The target was NAD(P)H-quinone oxidoreductase subunit N from Microcystis aeruginosa.

Target sequence: MALLTTGKPFIRDLEQYGALGVYAPLEGGYEGRYQRRLRATGYNVLHITARGLGDLSAYLTGIHGVRPPHLGKKNIGREAAVGPVYFIPPIATYQLENLPPKSKGLVIWIIESFVLSSEEKQYLINLSQQEPRLKFVLELGGERYFRWQPLSKSLIAA

Starting nanobody, numbered sequentially along its chain: EVQLVESGGGVVQPGGSLRLSCAASGFTFRVSPLYWYRQAAGIERELIASIRFGGSTEYADSVKGRFTISRDNSENTMYLQMNSLRAEDTGLYYCVKPDYRYLEPGKADLVWGQGTLVTVSS

Co-folded model of the target and the binder:
């Protein structure tokens, strides 16, 4: 089945560059095929959205405390807002430390990445350079055909 | 098993410098946040510096501008460069790592080294 002939070059480029920007057709489904191919190759894949994360660096690499605004509807009062702080581990650190022994690494697939600044994209590139088992795929927009490029090329706009 | 071994403590004159080291093992060093804490006699332990995966650092106001935290991922070693030392910097200095394996509401568990003693005296 020739449908996955682009899977091998995609993975090769991801392994070479560490971070890719992708453009996917509006109809969807293509990203799921590439994510399945990544998992079949031996990667763990974490799927997140860039929208609403706040400080991306804190979410990925910082310990941050939250008071859950909604542990149930009973926690909506002012006293619940100042209740115990739940520590959320840095998601990239946590996932990497908990990879199965046979895993090739962690791919963080980020939808809605058009909201990310050039500085945030550069930060992700830098992380993938510092940790070879960490890769990123950023959905940057929609196009007629599924295509990808090194994330660094989306910064230069050349 | 996680191990954190501090070294580099000693006696130094006010205005002097020391560099502390923390040799680490038993975890994926380069992706872990790391901390320096200190404790003077009769006082609670104080977080003085932190460094994240990715390189971001934070400092307590009491040491800002004088101390620099850094890490060498190839050597699994964290450092604390301490300049312009003062008598109030005297204490035990601890290398610290958060432990995420037993996540509990209200706090993260911490793994502590044994500490290295810094004495600033004239």
């Amino acid at each position: 089945m020739a449908l996955l002939t682009t899977g091998k070059p995609f993975i090769r480029d991801l392994e070479q560059y560490g971070a890719l920007g992708v453009y996917a057709p509006l109809e969807g489904g293509y990203e799921g095929r590439y994510q399945r191919r990544l998992r079949a190759t031996g990667y763990n894949v974490l799927h997140i959205t860039a929208r609403g994360l706040g400080d991306l660096s804190a979410y990925l690499t910082g310990i941050h405390g939250v008071r859950p605004p909604h542990l149930g509807k009973k926690n909506i009062g002012r006293e619940a807002a100042v209740g115990p702080v739940y520590f959320i581990p840095p998601i990239a650190t946590y996932q990497l430390e908990n990879l199965p022994p046979k895993s090739k690494g962690l791919v963080i697939w980020i939808i809605e990445s058009f909201v990310l600044s050039s500085e945030e994209k550069q930060y992700l590139i830098n992380l993938s350079q510092q940790e070879p088992r960490l890769k990123f795929v950023l959905e940057l927009g929609g196009e007629r055909y599924f295509r990808w490029q090194p994330l660094s090329k989306s910064l230069i706009a050349a | 098993e996680v191990q954190l071994v501090e070294s580099g403590g000693g006696v130094v004159q006010p205005g002097g410098s020391l560099r502390l080291s923390c040799a680490a093992s038993g975890f994926t060093f380069r992706v872990s946040p790391l901390y320096w804490y200190r404790q003077a006699a009769g006082i609670e332990r104080e977080l003085i510096a932190s460094i994240r995966f990715g390189g971001s650092t934070e400092y307590a106001d009491s040491v800002k501008g004088r101390f620099t935290i850094s890490r060498d991922n190839s050597e699994n070693t964290m450092y604390l460069q301490m300049n312009s030392l003062r008598a109030e910097d005297t204490g035990l200095y601890y290398c610290v790592k958060p432990d995420y394996r037993y996540l509990e509401p209200g706090k993260a568990d911490l793994v502590w080294g044994q500490g290295t003693l810094v004495t600033v005296s004239s």

Every structure and outcome here came from a computational prediction, and none was measured at the bench.

## Candidate 1: Phe53 and Lys107

We began with p.Phe53Leu and p.Lys107Ile, and this variant's predicted affinity was maintained. In the binder's CDR2 loop, Phe53 had rested against target Thr61, Leu127, Glu131 and Leu134. The smaller leucine kept the first two, including a backbone hydrogen bond to Thr61. In CDR3, Lys107 had only grazed target Phe87, and isoleucine found no steady partner. New contacts elsewhere, with target Glu97 and Tyr86, may have offset the losses. The starting nanobody remained the working design.

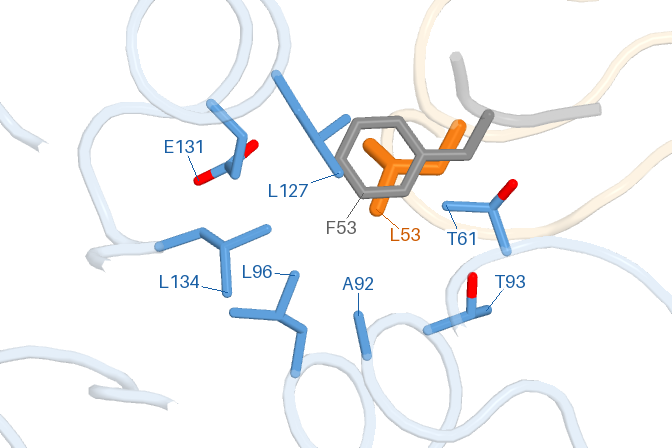
Here is p.Phe53Leu, with the old side chain gray, the new one orange, and target residues including Thr61, Leu127 and Leu134 blue. Dashes in these pictures mark polar contacts in a single prediction; the text goes by what most predictions agree on, which may be fewer bonds.

## Candidate 2: Ala108

Against the target, the p.Ala108Trp variant was predicted to perform on par with the working design. This CDR3 alanine had touched only target Phe87, whereas tryptophan also reached Ile63, Ile88 and Pro89. But notice the trade: binder Pro98 and Tyr100 lost target Ile63, and binder Pro33 lost target Pro90. The large ring seemed mostly to redistribute the packing, and it was not kept.

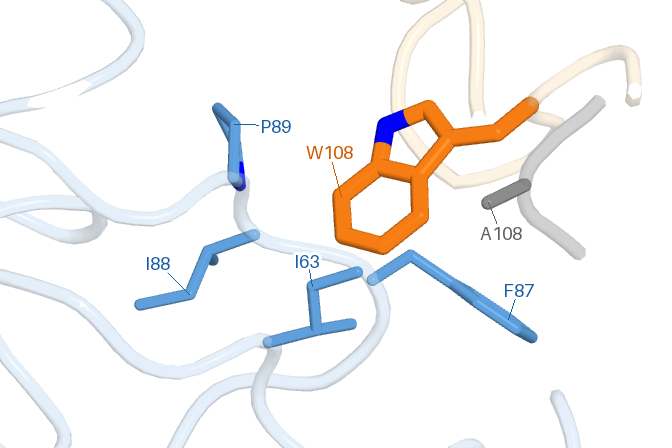
This is p.Ala108Trp beside target Ile63, Phe87, Ile88 and Pro89.

## Candidate 3: Arg30 and Ser32

With p.Arg30Lys and p.Ser32His, both in CDR1, the modelled binder appeared to bind less tightly. Arg30 had formed a salt bridge with target Glu131, while Ser32 had brushed target Thr93 and Glu97. The mutant could not be placed reliably, so we could only infer a cause. Lysine kept the charge but lacked arginine's reach, and histidine may have crowded a small space. Both mutations were dropped.

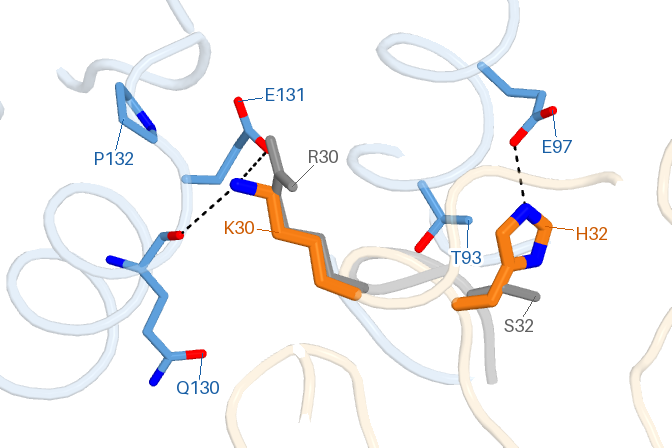
We see p.Arg30Lys and p.Ser32His with target Thr93, Glu97 and Glu131.

## Candidate 4: Gly54 and Lys107

When p.Gly54Asn and p.Lys107Phe were introduced, predicted binding was greatly weakened. Gly54 in CDR2 had made only faint contact with target Leu127 and Gln130, as had binder Lys107 with target Phe87. Those contacts did not explain the drop, and no dependable new arrangement emerged. Perhaps CDR2 needed glycine's backbone freedom, although the phenylalanine could also have been responsible. The working design stood.

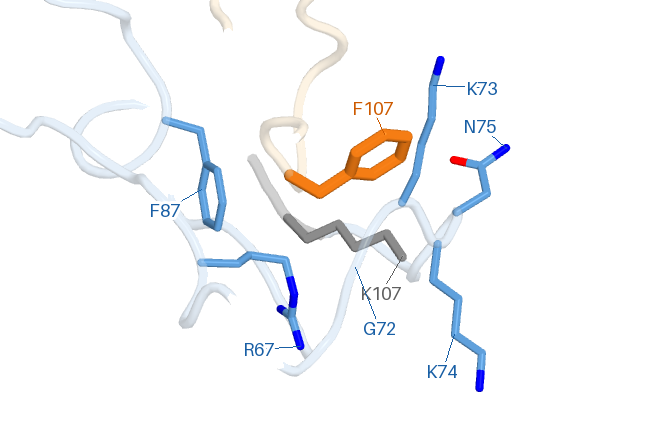
For p.Lys107Phe, the old binder is laid onto the new pose, with target Arg67, Lys73, Lys74 and Phe87 drawn.

## Candidate 5: Tyr100 and Pro105

For p.Tyr100Phe and p.Pro105Leu in CDR3, the computed verdict was no change. Tyr100 had lain across target Ile63, Pro89, Pro90 and Tyr94. Phenylalanine, lacking the hydroxyl, held all but Tyr94, and leucine took over the proline's contact with target Tyr86. Binder Gly106 gained a backbone hydrogen bond with target Phe87, while binder Phe53 lost its bond to target Thr61. These exchanges apparently balanced, and neither mutation was adopted.

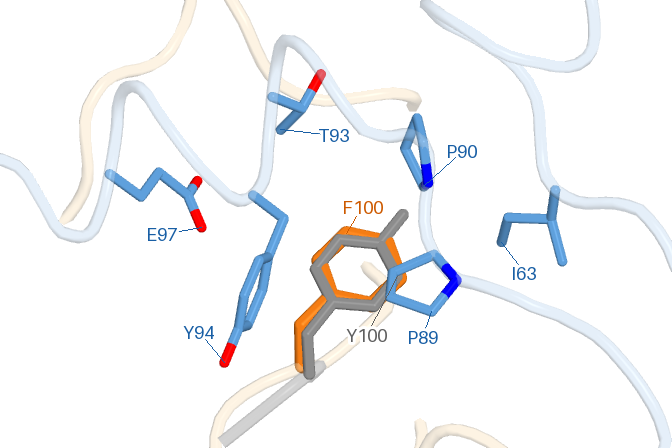
This view shows p.Tyr100Phe among target Ile63, Pro89, Pro90 and Tyr94.

## Candidate 6: Pro33 and Lys107

The variant carrying p.Pro33Gly and p.Lys107Pro maintained its predicted affinity. Pro33 in CDR1 had leaned on target Ile63 and Pro90, and neither new residue made a steady contact. CDR3 also gave up some packing against target Tyr86, Phe87 and Pro89. In possible compensation, target Glu97 gained a hydrogen bond from binder Ser32 and a salt bridge from binder Lys97. The pair was set aside.

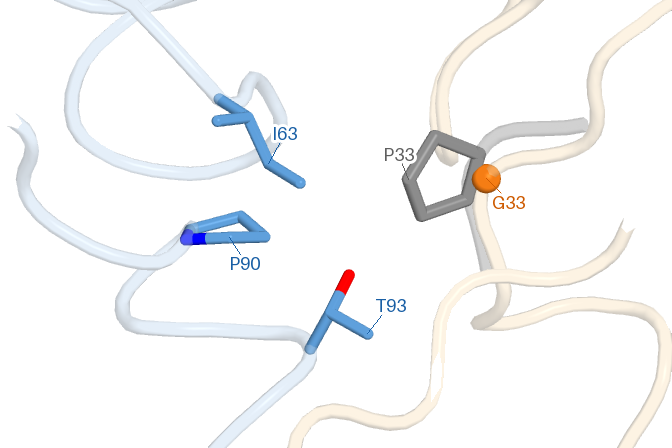
Here p.Pro33Gly appears with target Ile63, Pro90 and Thr93.

## Candidate 7: Arg30 and Val31

The variant with p.Arg30His and p.Val31Gln performed far worse than the working design in the prediction. Beside the Arg30 salt bridge, binder Val31 had nestled against target Thr93, Leu96 and Glu131, with a backbone hydrogen bond to Thr93. There was no trustworthy mutant complex to inspect. Plausibly, the short, mostly neutral histidine could not sustain the salt bridge, and polar glutamine was a poor neighbour for target Leu96. Neither went forward.

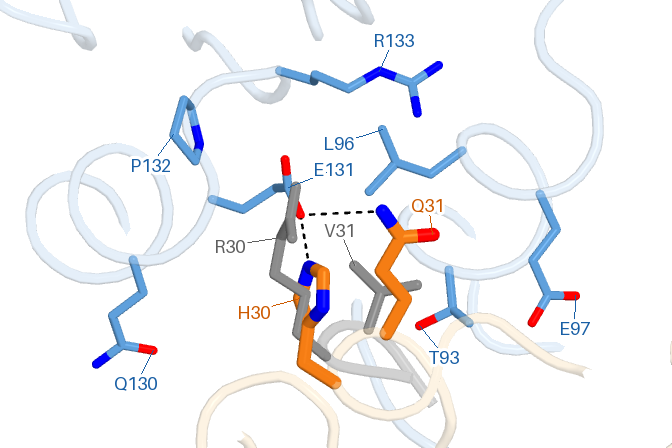
These are p.Val31Gln and p.Arg30His near target Thr93, Leu96 and Glu131.

## Candidate 8: Pro33 and Gly106

With p.Pro33Thr and p.Gly106Ser, the binder was expected to hold the target less tightly. The first mutation removed the ring that met target Ile63 and Pro90. The second put a side chain where the binder's backbone had hydrogen-bonded to that of target Val85. Either could have reshaped a loop, but the new pose was too uncertain to tell, and both were discarded.

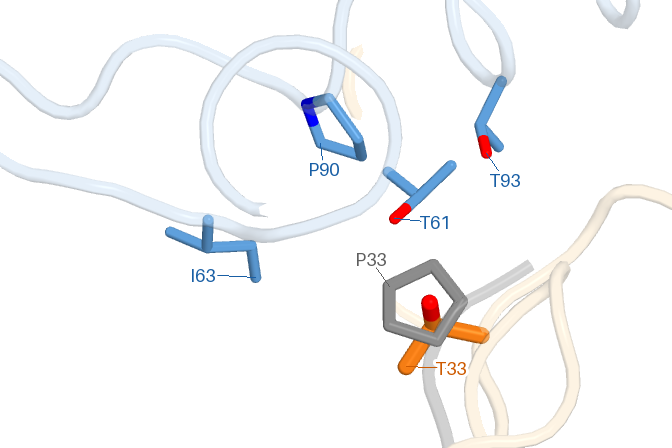
We see p.Pro33Thr alongside target Thr61, Ile63, Pro90 and Thr93.

## Candidate 9: Ser32 and Pro33

When p.Ser32Ala and p.Pro33Leu were introduced, predicted binding was greatly improved. Alanine, like serine, only skimmed target Thr93 and Glu97. Leucine kept the contact with target Ile63 and exchanged Pro90 for Gly62. Meanwhile, binder Lys97 formed a salt bridge with target Glu97, and binder Pro105 left target Tyr86.

What made the difference? Leucine's flexible, nonpolar side chain may have fitted this target loop better. The salt bridge alone seemed insufficient, since it had also appeared in candidate 6. The two mutations could not be credited separately, and together they entered the working design.

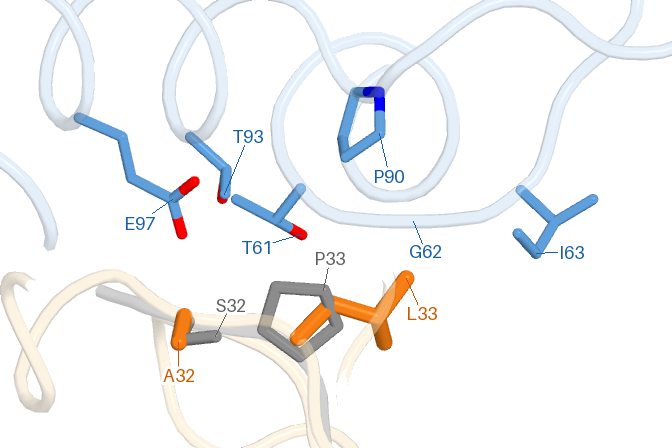
This view shows p.Pro33Leu and p.Ser32Ala with target Gly62, Ile63, Thr93 and Glu97.

## Candidate 10: Glu104

For p.Glu104Gly, the computed verdict was a slight improvement. This CDR3 glutamate had had no steady partner, and glycine scarcely touched target Val85 and Phe87. The changes lay next door: binder Pro105 settled against target Pro84 and Tyr86, and binder Gly106 showed the backbone hydrogen bond with target Val85 that we had seen at the start. Added flexibility probably helped the loop lie against the target. The mutation was carried forward.

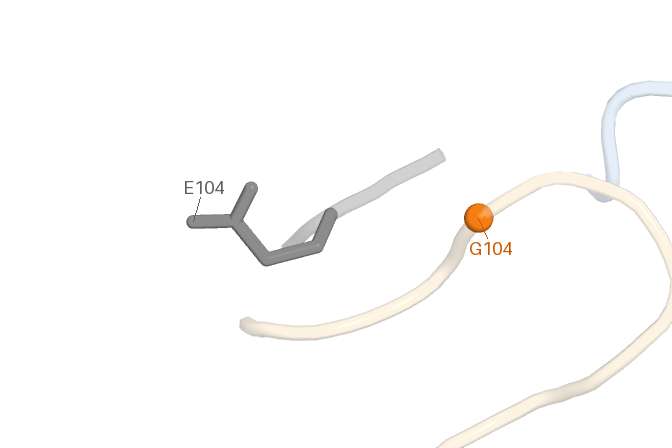
For p.Glu104Gly, the old binder is laid onto the new pose, with no target residue close enough to draw.

## Candidate 11: Tyr100 and Lys107

The predicted affinity of the variant with p.Tyr100Trp and p.Lys107Asn decreased. Tryptophan gained target Phe87 and a hydrogen bond to Glu97, but lost Ile63 and Thr93. Asparagine hydrogen-bonded to the target backbone at Val85 and Phe87. New framework contacts, including a salt bridge from binder Glu44 to target Arg78, suggested that the nanobody had shifted. Binder Pro98 also lost target Ile63, and binder Pro105 lost target Pro84 and Tyr86. The new bonds apparently did not repay the lost packing, and the pair was rejected.

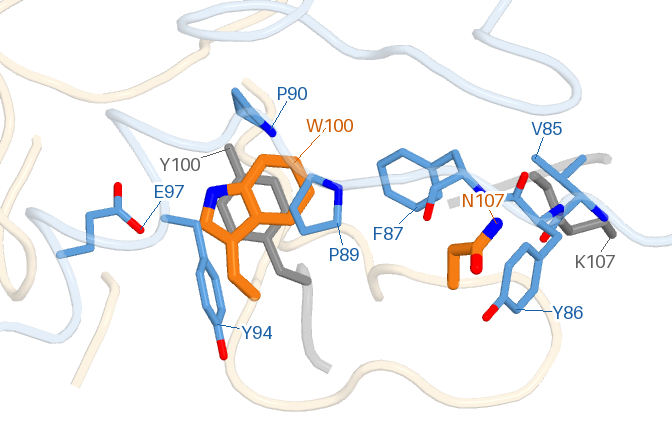
Here are p.Tyr100Trp and p.Lys107Asn, with the old binder laid onto the new pose, near target Val85, Phe87, Tyr94 and Glu97.

## Candidate 12: Thr28 and Pro105

The variant with p.Thr28Tyr and p.Pro105Val was predicted to perform better than the working design. Thr28 in CDR1 had hardly reached target Glu97 and Arg133. Tyrosine lay against target Leu96 and Glu97 and hydrogen-bonded to Glu131, a mixed surface suited to a ring with a polar tip. Valine preserved the proline's contacts with target Pro84 and Tyr86. The new contacts thus came from tyrosine, though neither mutation was tested alone. Both joined the working design.

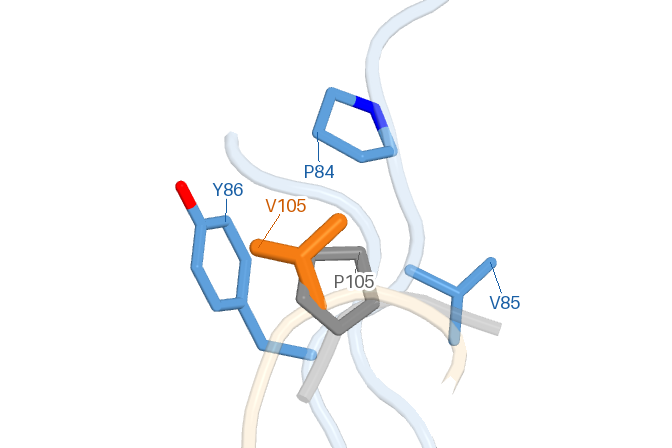
This is p.Pro105Val beside target Pro84, Val85 and Tyr86.

## Candidate 13: Phe53

With p.Phe53His, the modelled binder appeared to bind far less tightly. Phenylalanine had by now been sitting among target Thr61, Leu96, Leu127, Glu131 and Leu134, and the mutant yielded no reliable placement. Recall that leucine had been tolerated here in candidate 1, albeit with a second mutation and in an earlier design. This leucine-rich patch therefore seemed to need hydrophobicity more than a ring. Phenylalanine stayed.

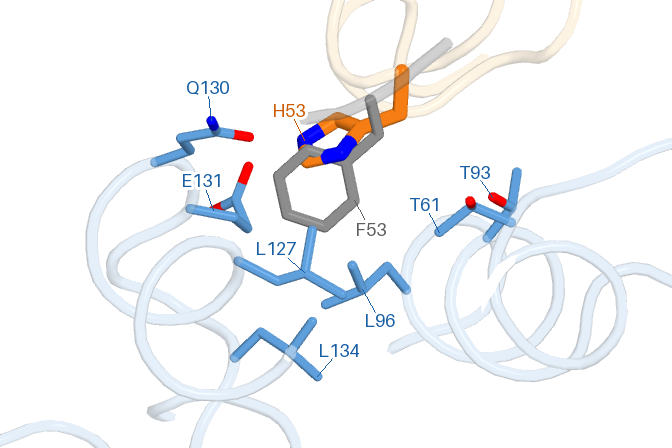
We see p.Phe53His among target Thr61, Leu96, Leu127 and Leu134.

## Candidate 14: Leu33 and Tyr100

When p.Leu33Val and p.Tyr100Phe were introduced, predicted binding was greatly weakened. Leucine had pressed against target Gly62 and Ile63, but the shorter valine made only glancing contacts. Phenylalanine kept most of tyrosine's partners, trading target Thr93 for Phe87. Binder Tyr35 replaced binder Pro98 against target Ile63, and binder Val105 lost target Pro84.

Phenylalanine had been tolerated in candidate 5, which cast suspicion on valine. Length alone was an incomplete explanation, because glycine had been tolerated in place of Pro33. Branching close to the backbone, shared with threonine in candidate 8, may have mattered. Neither mutation was kept.

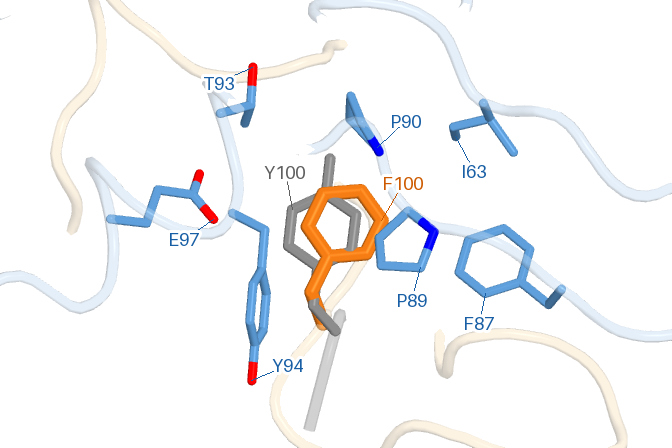
This view shows p.Tyr100Phe with target Ile63, Phe87, Pro89, Pro90 and Tyr94.

## What the predictions favored

The best design overall was candidate 12, carrying p.Thr28Tyr, p.Ser32Ala, p.Pro33Leu, p.Glu104Gly and p.Pro105Val. It was predicted to bind far better than the start, with a confidently modelled interface.

Final sequence: EVQLVESGGGVVQPGGSLRLSCAASGFYFRVALLYWYRQAAGIERELIASIRFGGSTEYADSVKGRFTISRDNSENTMYLQMNSLRAEDTGLYYCVKPDYRYLGVGKADLVWGQGTLVTVSS

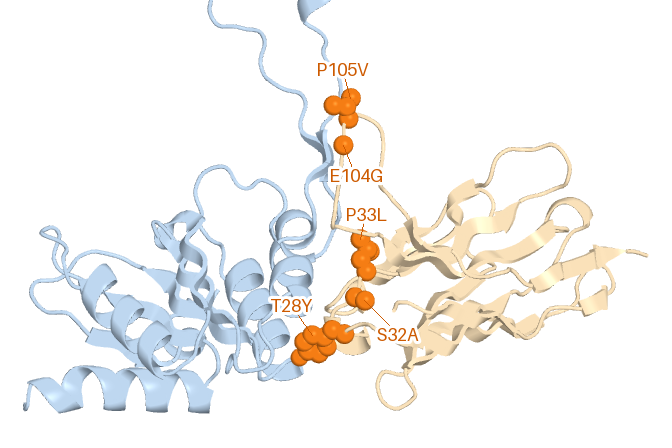
The whole final complex shows the target in pale blue, the binder in pale orange, and side chains that differ from the start as orange spheres.

So what did this target want? In the binder's CDR1, the predictions favored Tyr28 and Arg30 bonding to target Glu131, nonpolar Val31 against target Leu96, and a small residue at 32 paired with Leu33 on target Gly62 and Ile63. In CDR2, Arg52 hydrogen-bonded to target Ser57, though it was never varied, and position 53 called for a hydrophobic side chain among the target's leucines.

In CDR3, they favored Lys97 opposite target Glu97, Pro98 and a tyrosine-sized ring at 100 over target Ile63, and Leu103 along target Phe87 to Pro89. Glycines at 104 and 106, flanking a nonpolar residue at 105, suited target Pro84 to Tyr86.

The clearest thing to avoid was histidine at binder position 53. Paired mutations also cautioned against replacing Arg30, Val31, Gly54 or Gly106, and against threonine or valine at 33 and tryptophan at 100. Extra contacts brought no predicted benefit when they displaced the binder's existing packing on target Ile63.